# Fitting a nanobody to a plasmid stabilization protein

The target is a bacterial plasmid stabilization system protein, and the binder is a nanobody. Every structure and outcome here is computed by a model, not measured in an experiment.

Target sequence: MNRELLRSSAFLRSARRFVKKHPEIVRSLQRTLESLAEDAFQPSLKTHKLKGELAESWACSAGYDLRIVFKFLQQESGEAILLQTIGTHDEVY

Starting nanobody: EVQLVESGGGLVKPGGSLRLSCAASGRTFIAAAFAWFRQAPGKEREFVSAISRRGSTNYADSVKGRFTISRDNAKNSLYLQMNSLRAEDTAVYYCAASLLPLGPSDPEDYFYWGQGTLVTVSS

Predicted structure:
Amino acid sequence: MNRELLRSSAFLRSARRFVKKHPEIVRSLQRTLESLAEDAFQPSLKTHKLKGELAESWACSAGYDLRIVFKFLQQESGEAILLQTIGTHDEVY
Amino acid sequence: EVQLVESGGGLVKPGGSLRLSCAASGRTFIAAAFAWFRQAPGKEREFVSAISRRGSTNYADSVKGRFTISRDNAKNSLYLQMNSLRAEDTAVYYCAASLLPLGPSDPEDYFYWGQGTLVTVSS
Repeated sequence: MNRELLRSSAFLRSARRFVKKHPEIVRSLQRTLESLAEDAFQPSLKTHKLKGELAESWACSAGYDLRIVFKFLQQESGEAILLQTIGTHDEVY
Repeated sequence: EVQLVESGGGLVKPGGSLRLSCAASGRTFIAAAFAWFRQAPGKEREFVSAISRRGSTNYADSVKGRFTISRDNAKNSLYLQMNSLRAEDTAVYYCAASLLPLGPSDPEDYFYWGQGTLVTVSS
């Protein structure tokens, strides 16, 4: 299982913000993204579909209080993941 | 915090070789990818080469076969061996580090940058 990770500008801005303020999260974020690309539904990710305005989006745990918001995209090379943002629990829900 | 320090730039004749080094500070941090970018006077910064933590490499077409990127994860260091240098290789060379396992050639994906080292290829 290997999906390509794509990223929005919003994802990059949120990732930079969290890494600058909380450099200790970097290893957890790296491993979460590697796990997400390998198999988005690994139990440790706690991946779940969002509701309401984000109904086409999913969230997974990135350790600490962080969540990665993403969606699946279909490409010619197969299904990919578009990384939309990183946020705290309160920011996402 | 990660700091990147390049060294090894200088003046070299066409056909010559240089080896660039980049040291990343941060004892426990390992970049997901390192890259070299370069910027010639009056031009946009362009991708040169990247290497992932697992050793997968990418090269710009203009340097393939002449440049070799490598990394030493134990020393948190990045290297660029530049052979068969041409006048067109004259530029400031930047070391860059990505924290995320994203695409290799987009400068926006690199969170940390060195100050650059000048390579001049001239007779």

The target's site combines nonpolar helix residues (Phe11, Leu12, Ala15, Val19, Val26, Leu29, Leu33) with polar Gln30 and positively charged Arg16 and Arg27. A neighbouring strand supplies Arg7.

All mutations are in the binder's loops, CDR1 to CDR3, and each mutant is compared with the current lead, the best design so far. Numbering is sequential along each chain rather than by antibody convention.

## The CDR2 edge and the CDR3 face

Problem: What happens on changing arginine 53 to lysine in CDR2?

Solution: The swap is predicted to be harmless, with no gain, so it is not kept. Lysine retains the positive charge and forms the same salt bridge with target Glu34.

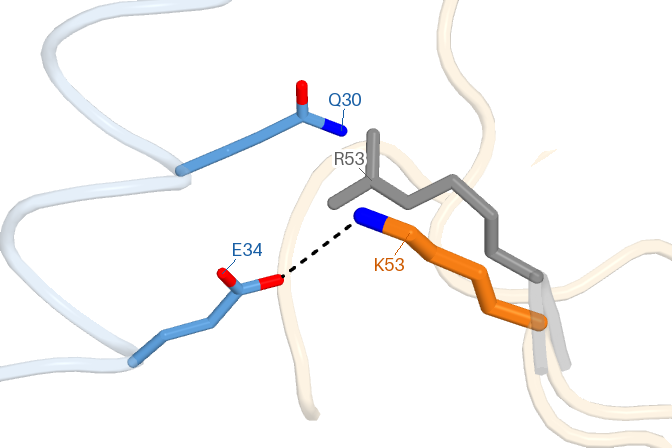
Arginine 53 to lysine, with the old side chain gray, the new one orange, and target Gln30 and Glu34 blue. The close-ups each come from a single predicted structure, whose polar contacts are dashed; some don't hold up in repeat predictions, and the text doesn't count them.

Problem: How does CDR3 respond to leucine 102 to phenylalanine, aspartate 109 to arginine and phenylalanine 111 to leucine?

Solution: This mutant is far less likely to bind, by the model, which cannot place it reliably. In the lead, Leu102 rests against target Arg7, Asp109 pairs with that arginine, and Phe111 covers target Ala15, Arg16 and Val19. Reversing a charge beside Arg7 is a plausible cause, though any of the mutations could contribute.

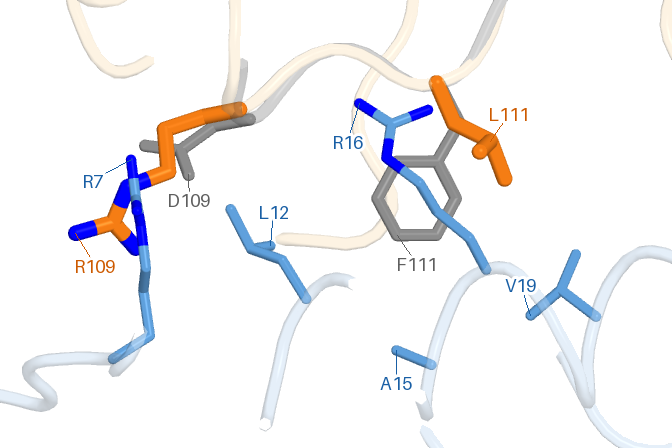
Aspartate 109 to arginine and phenylalanine 111 to leucine, overlaid on the lead's pose with target Arg7, Arg16 and Val19.

Problem: What about alanine 32 to valine in CDR1, with leucine 99 to phenylalanine and leucine 100 to asparagine in CDR3?

Solution: The set is expected to hurt badly, and it yields no dependable pose. Binder Ala32 originally grazes target Gln30, Leu99 lies on target Val19 and Val26, and Leu100 meets target Phe11, Leu29 and Leu33. Polar asparagine probably suits that oily patch poorly, and the other mutations may crowd the interface.

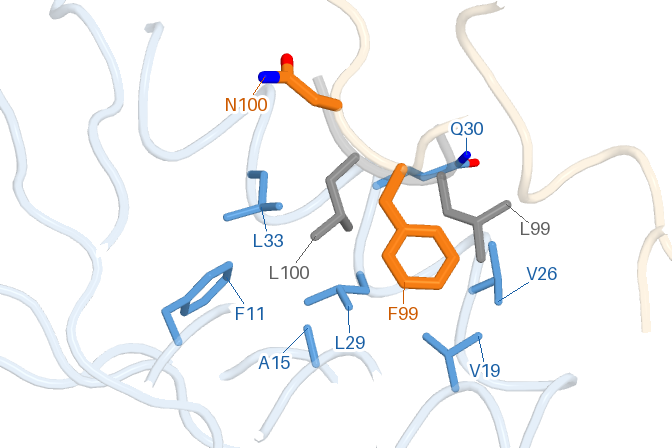
Leucine 99 to phenylalanine and leucine 100 to asparagine, overlaid on the lead's pose with target Val19, Val26, Leu29 and Leu33.

Problem: How do proline 101 to glutamine, glutamate 108 to leucine and aspartate 109 to glycine fare in CDR3?

Solution: They underperform severely in silico, leaving the binder's position uncertain. In the lead, Pro101 touches target Leu33, Glu108 has a backbone hydrogen bond with target Arg16, and Asp109 pairs with target Arg7. Removing acids near arginines while loosening the loop may explain the loss.

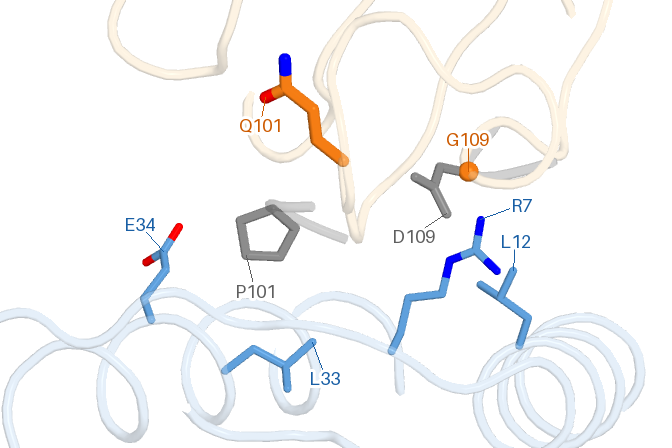
Proline 101 to glutamine and aspartate 109 to glycine, overlaid on the lead's pose with target Arg7 and Leu33.

## The loops along the helices

Problem: What does phenylalanine 29 to aspartate do in CDR1?

Solution: It is expected to help, and this mutant becomes the current lead. Phe29 only brushes target Val26, Arg27 and Gln30. Asp29 makes no lasting contact, and binder Arg53 loses its salt bridge, so the contacts do not explain the gain. An acid may simply suit the surroundings of target Arg27 better.

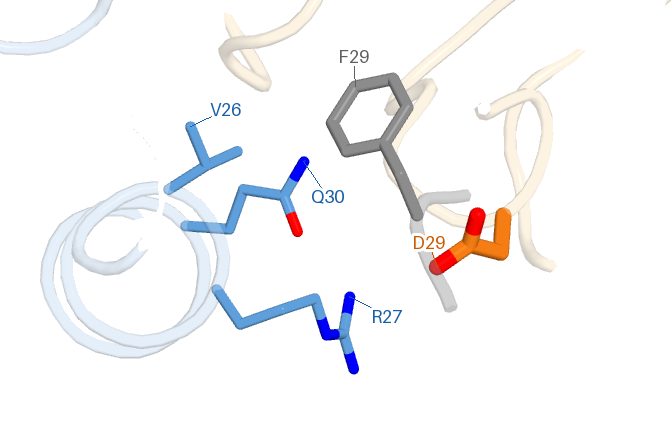
Phenylalanine 29 to aspartate, beside target Val26, Arg27 and Gln30.

Problem: What follows from proline 101 to leucine alone?

Solution: The mutation is predicted to be harmful. Pro101 sits against target Gln30 and Leu33, whereas leucine finds no stable partner. Binder Leu100 also slips off target Leu29. Leu99 and Leu102 pick up target Val19 and Phe11 respectively, apparently too little to compensate.

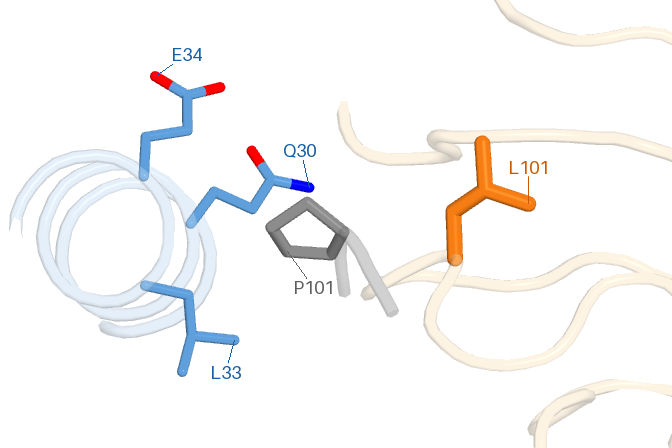
Proline 101 to leucine, with target Gln30, Leu33 and Glu34.

Problem: What if arginine 53 to histidine is combined with proline 101 to lysine and tyrosine 110 to glutamate?

Solution: By the model, binding becomes much less likely, with no trustworthy pose. Beforehand, binder Arg53 lies near the similarly charged target Arg27, Pro101 contacts target Gln30 and Leu33, and Tyr110 skims target Arg16. Losing the proline may matter, but its effect cannot be separated from the charge changes.

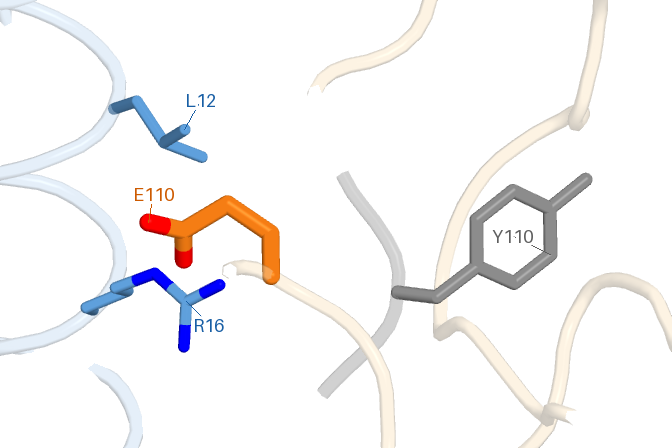
Tyrosine 110 to glutamate, overlaid on the lead's pose with target Leu12 and Arg16.

Problem: How does alanine 32 to histidine do alongside leucine 100 to glutamine?

Solution: The pair is predicted to be very harmful, and no convincing complex emerges. Histidine adds bulk where Ala32 just reaches target Gln30, while glutamine puts an amide where Leu100 meets target Leu29 and Leu33. A polar residue at 100 is again a suspect, and again is not tested alone.

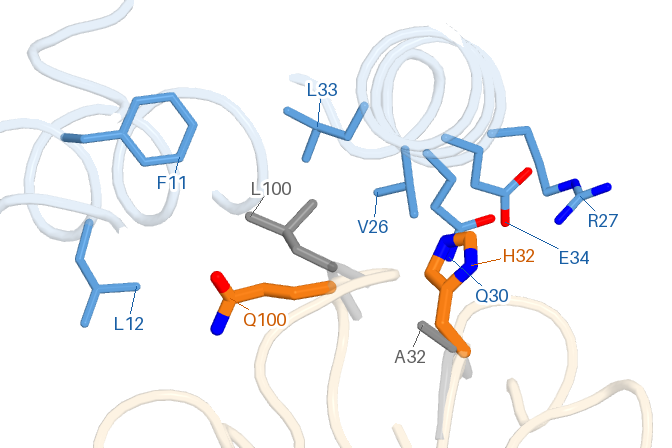
Alanine 32 to histidine and leucine 100 to glutamine, overlaid on the lead's pose with target Phe11, Gln30 and Leu33.

Problem: What is the effect of leucine 100 to tryptophan?

Solution: It performs about the same in silico, so the lead stands. Trp100 keeps target Leu29 and Leu33 and adds Ala15 and Gln30. Other gains include a hydrogen bond from binder Glu108 to target Ser9, but Pro101 loses target Leu33. There seems to be room for a large ring, although extra contacts need not improve a design.

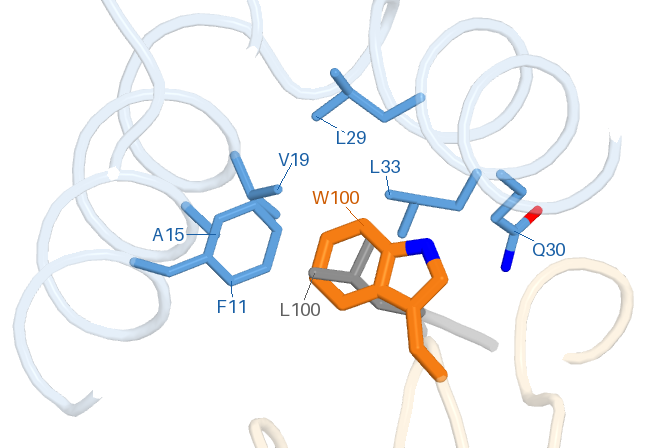
Leucine 100 to tryptophan, among target Ala15, Leu29, Gln30 and Leu33.

Problem: Where do isoleucine 30 to leucine, glutamate 108 to aspartate and phenylalanine 111 to glutamine take the design?

Solution: Together they are expected to hurt. In the lead, Ile30 in CDR1 leans on target Val26 and has a backbone hydrogen bond with target Gln30. Glu108 has one with target Arg16, and Phe111 covers target Leu12, Arg16 and Val19. None of the replacements holds a consistent contact, even though the first two are chemically conservative.

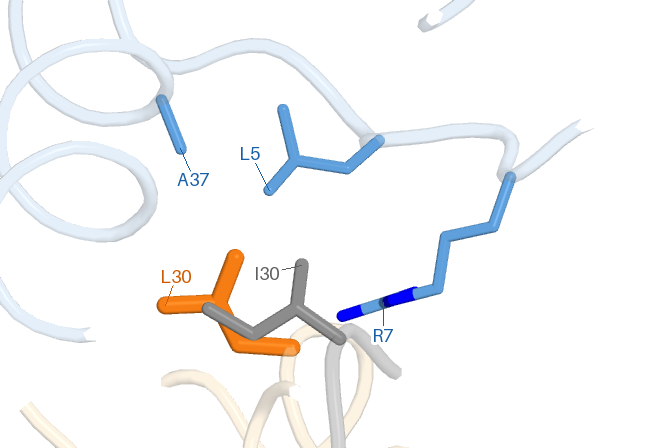
Isoleucine 30 to leucine, with the old binder overlaid on the new pose near target Leu5, Arg7 and Ala37.

Problem: What comes of pairing leucine 100 to isoleucine with proline 101 to leucine?

Solution: This mutant underperforms in silico. Ile100 reaches target Leu29 and Leu33 just as leucine does, while Leu101 gives up proline's contacts with target Gln30 and Leu33. The result resembles that of Leu101 alone.

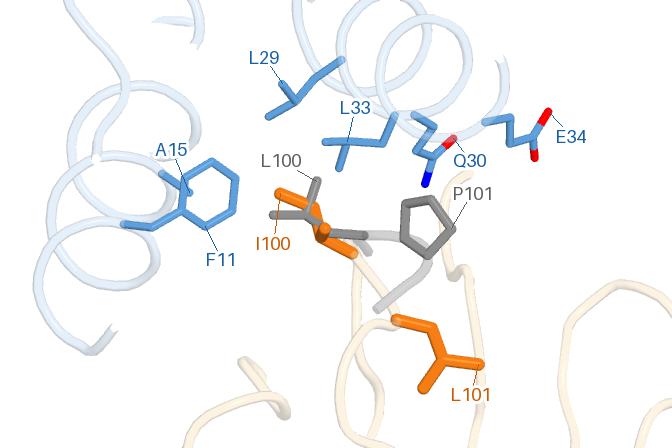
Leucine 100 to isoleucine and proline 101 to leucine, with target Leu29, Gln30 and Leu33.

Problem: What comes of pairing leucine 100 to phenylalanine with proline 101 to leucine?

Solution: The pair outperforms the current lead in silico, and both mutations carry forward. Phe100 retains target Leu29 and Leu33 and adds Gln30, while Leu101 again loses proline's contacts. Binder Asp29 gains a salt bridge with target Arg27, and Leu99 and Leu102 reach target Val19 and Phe11.

Since Leu101 is predicted to hurt beside leucine or isoleucine at 100, phenylalanine makes the difference here. Its flat ring may fill space that the proline leaves open.

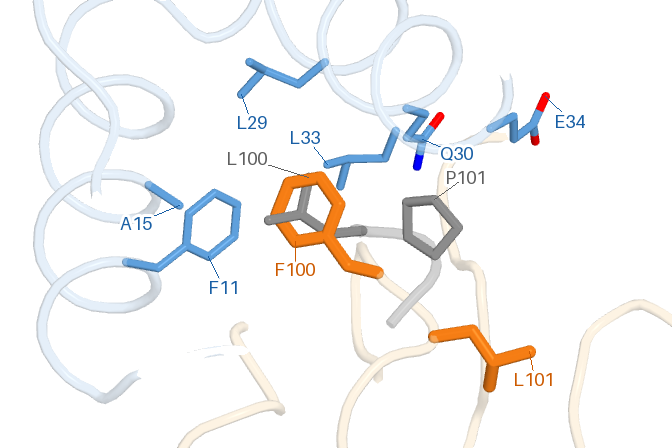
Leucine 100 to phenylalanine and proline 101 to leucine, with target Leu29, Gln30 and Leu33.

## The charged rim

Problem: How do aspartate 106 to glycine and tyrosine 110 to valine affect CDR3?

Solution: They make binding less likely, by the model. Val110 preserves the backbone hydrogen bond with target Arg16, but Gly106 loses the salt bridge to target Arg7. Although binder Phe100 gains target Ala15, Asp29 loses its salt bridge and Leu102 leaves target Phe11 and Leu83. The missing acid is a plausible but unproven cause.

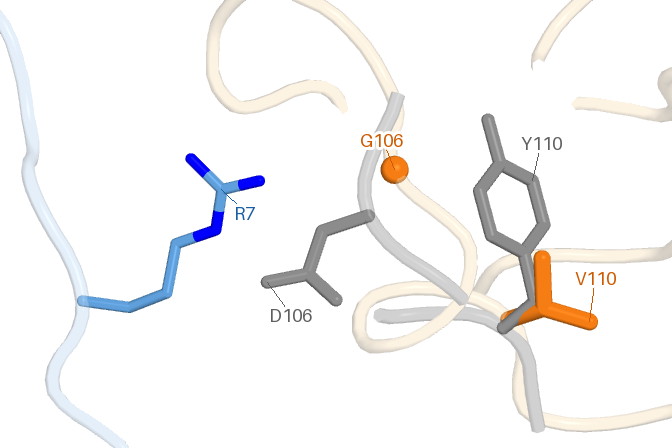
Aspartate 106 to glycine and tyrosine 110 to valine, with target Arg7.

Problem: What about asparagine 58 to glutamine in CDR2, with glycine 103 to arginine and tyrosine 110 to phenylalanine in CDR3?

Solution: The combination is predicted to be helpful and becomes the current lead. Position 58 has no regular target contact before or after, and Phe110 keeps the backbone bond with target Arg16. Where Gly103 grazed target Arg7, Arg103 brings a like charge close, which is normally unfavorable.

Elsewhere, binder Glu108 gains a salt bridge with target Arg7 and Phe100 reaches target Ala15, while Leu102 loses target Phe11. The benefit may be indirect, and no single mutation can claim it.

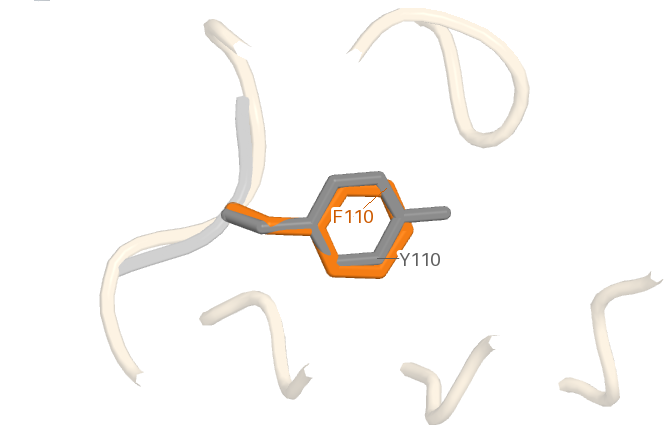
Tyrosine 110 to phenylalanine, with no target residue near enough to draw.

Problem: What do arginine 53 to lysine and arginine 54 to tyrosine do in CDR2?

Solution: They are predicted to be neutral and are not kept. Binder Arg53 sits near target Arg27, and Arg54 has no settled partner. Both replacements only skim target Glu34, suggesting that this edge contributes little.

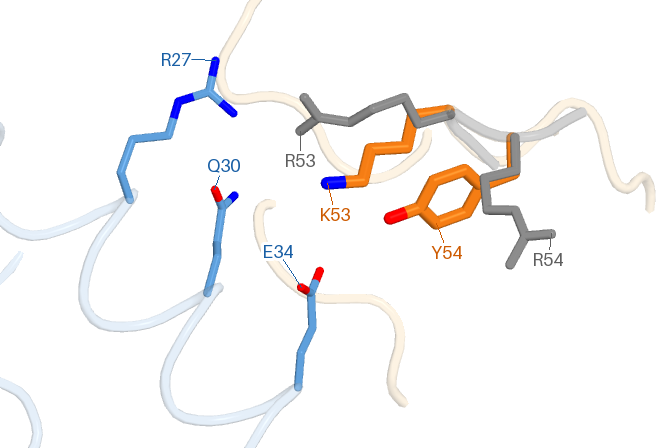
Arginine 53 to lysine and arginine 54 to tyrosine, near target Arg27, Gln30 and Glu34.

## The patch around target Val19

Problem: How does the design respond to leucine 99 to isoleucine and phenylalanine 111 to valine?

Solution: These mutations are expected to hurt greatly. Ile99 maintains the contacts with target Val19, Val26 and Gln30, but Val111 keeps only target Arg16, losing Ala15 and Val19. Binder Asp29 also loses its backbone bond with target Arg27, and Leu102 leaves target Leu83. Valine is probably too short to replace the ring, though isoleucine's branching may also matter.

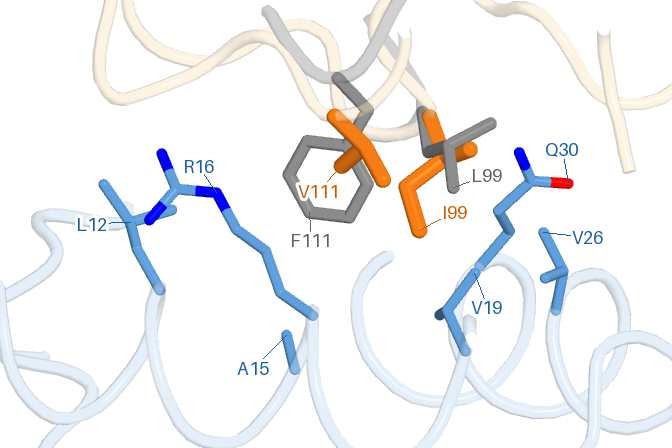
Leucine 99 to isoleucine and phenylalanine 111 to valine, with target Ala15, Arg16, Val19 and Val26.

## The whole interface

The best design carries phenylalanine 29 to aspartate, asparagine 58 to glutamine, leucine 100 to phenylalanine, proline 101 to leucine, glycine 103 to arginine and tyrosine 110 to phenylalanine. It far outperforms the start in silico, and its interface is predicted with confidence.

Final nanobody: EVQLVESGGGLVKPGGSLRLSCAASGRTDIAAAFAWFRQAPGKEREFVSAISRRGSTQYADSVKGRFTISRDNAKNSLYLQMNSLRAEDTAVYYCAASLFLLRPSDPEDFFYWGQGTLVTVSS

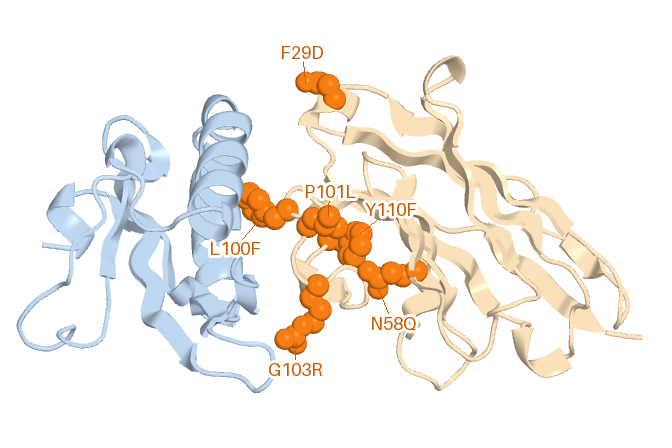
The final complex, with the target pale blue, the binder pale orange and the mutated side chains as orange spheres.

The predictions favor a binder that covers the target's helices with nonpolar side chains: Ile30 on target Val26, Leu99 on target Val19 and Val26, Phe100 on target Ala15, Leu29 and Leu33, and Phe111 on target Ala15, Arg16 and Val19. Around them, they favor acids facing the target's arginines, with Asp106, Glu108 and Asp109 at Arg7 and Asp29 at Arg27. Binder position 110 bonds through backbone atoms with several different side chains, and CDR2 appears fairly tolerant.

They disfavor mutants that make position 100 polar, shrink Phe111 or strip acids from CDR3, although each of those changes comes bundled with others. At 101, they favor proline over leucine beside Leu100, and accept leucine only in the designs that have phenylalanine at 100.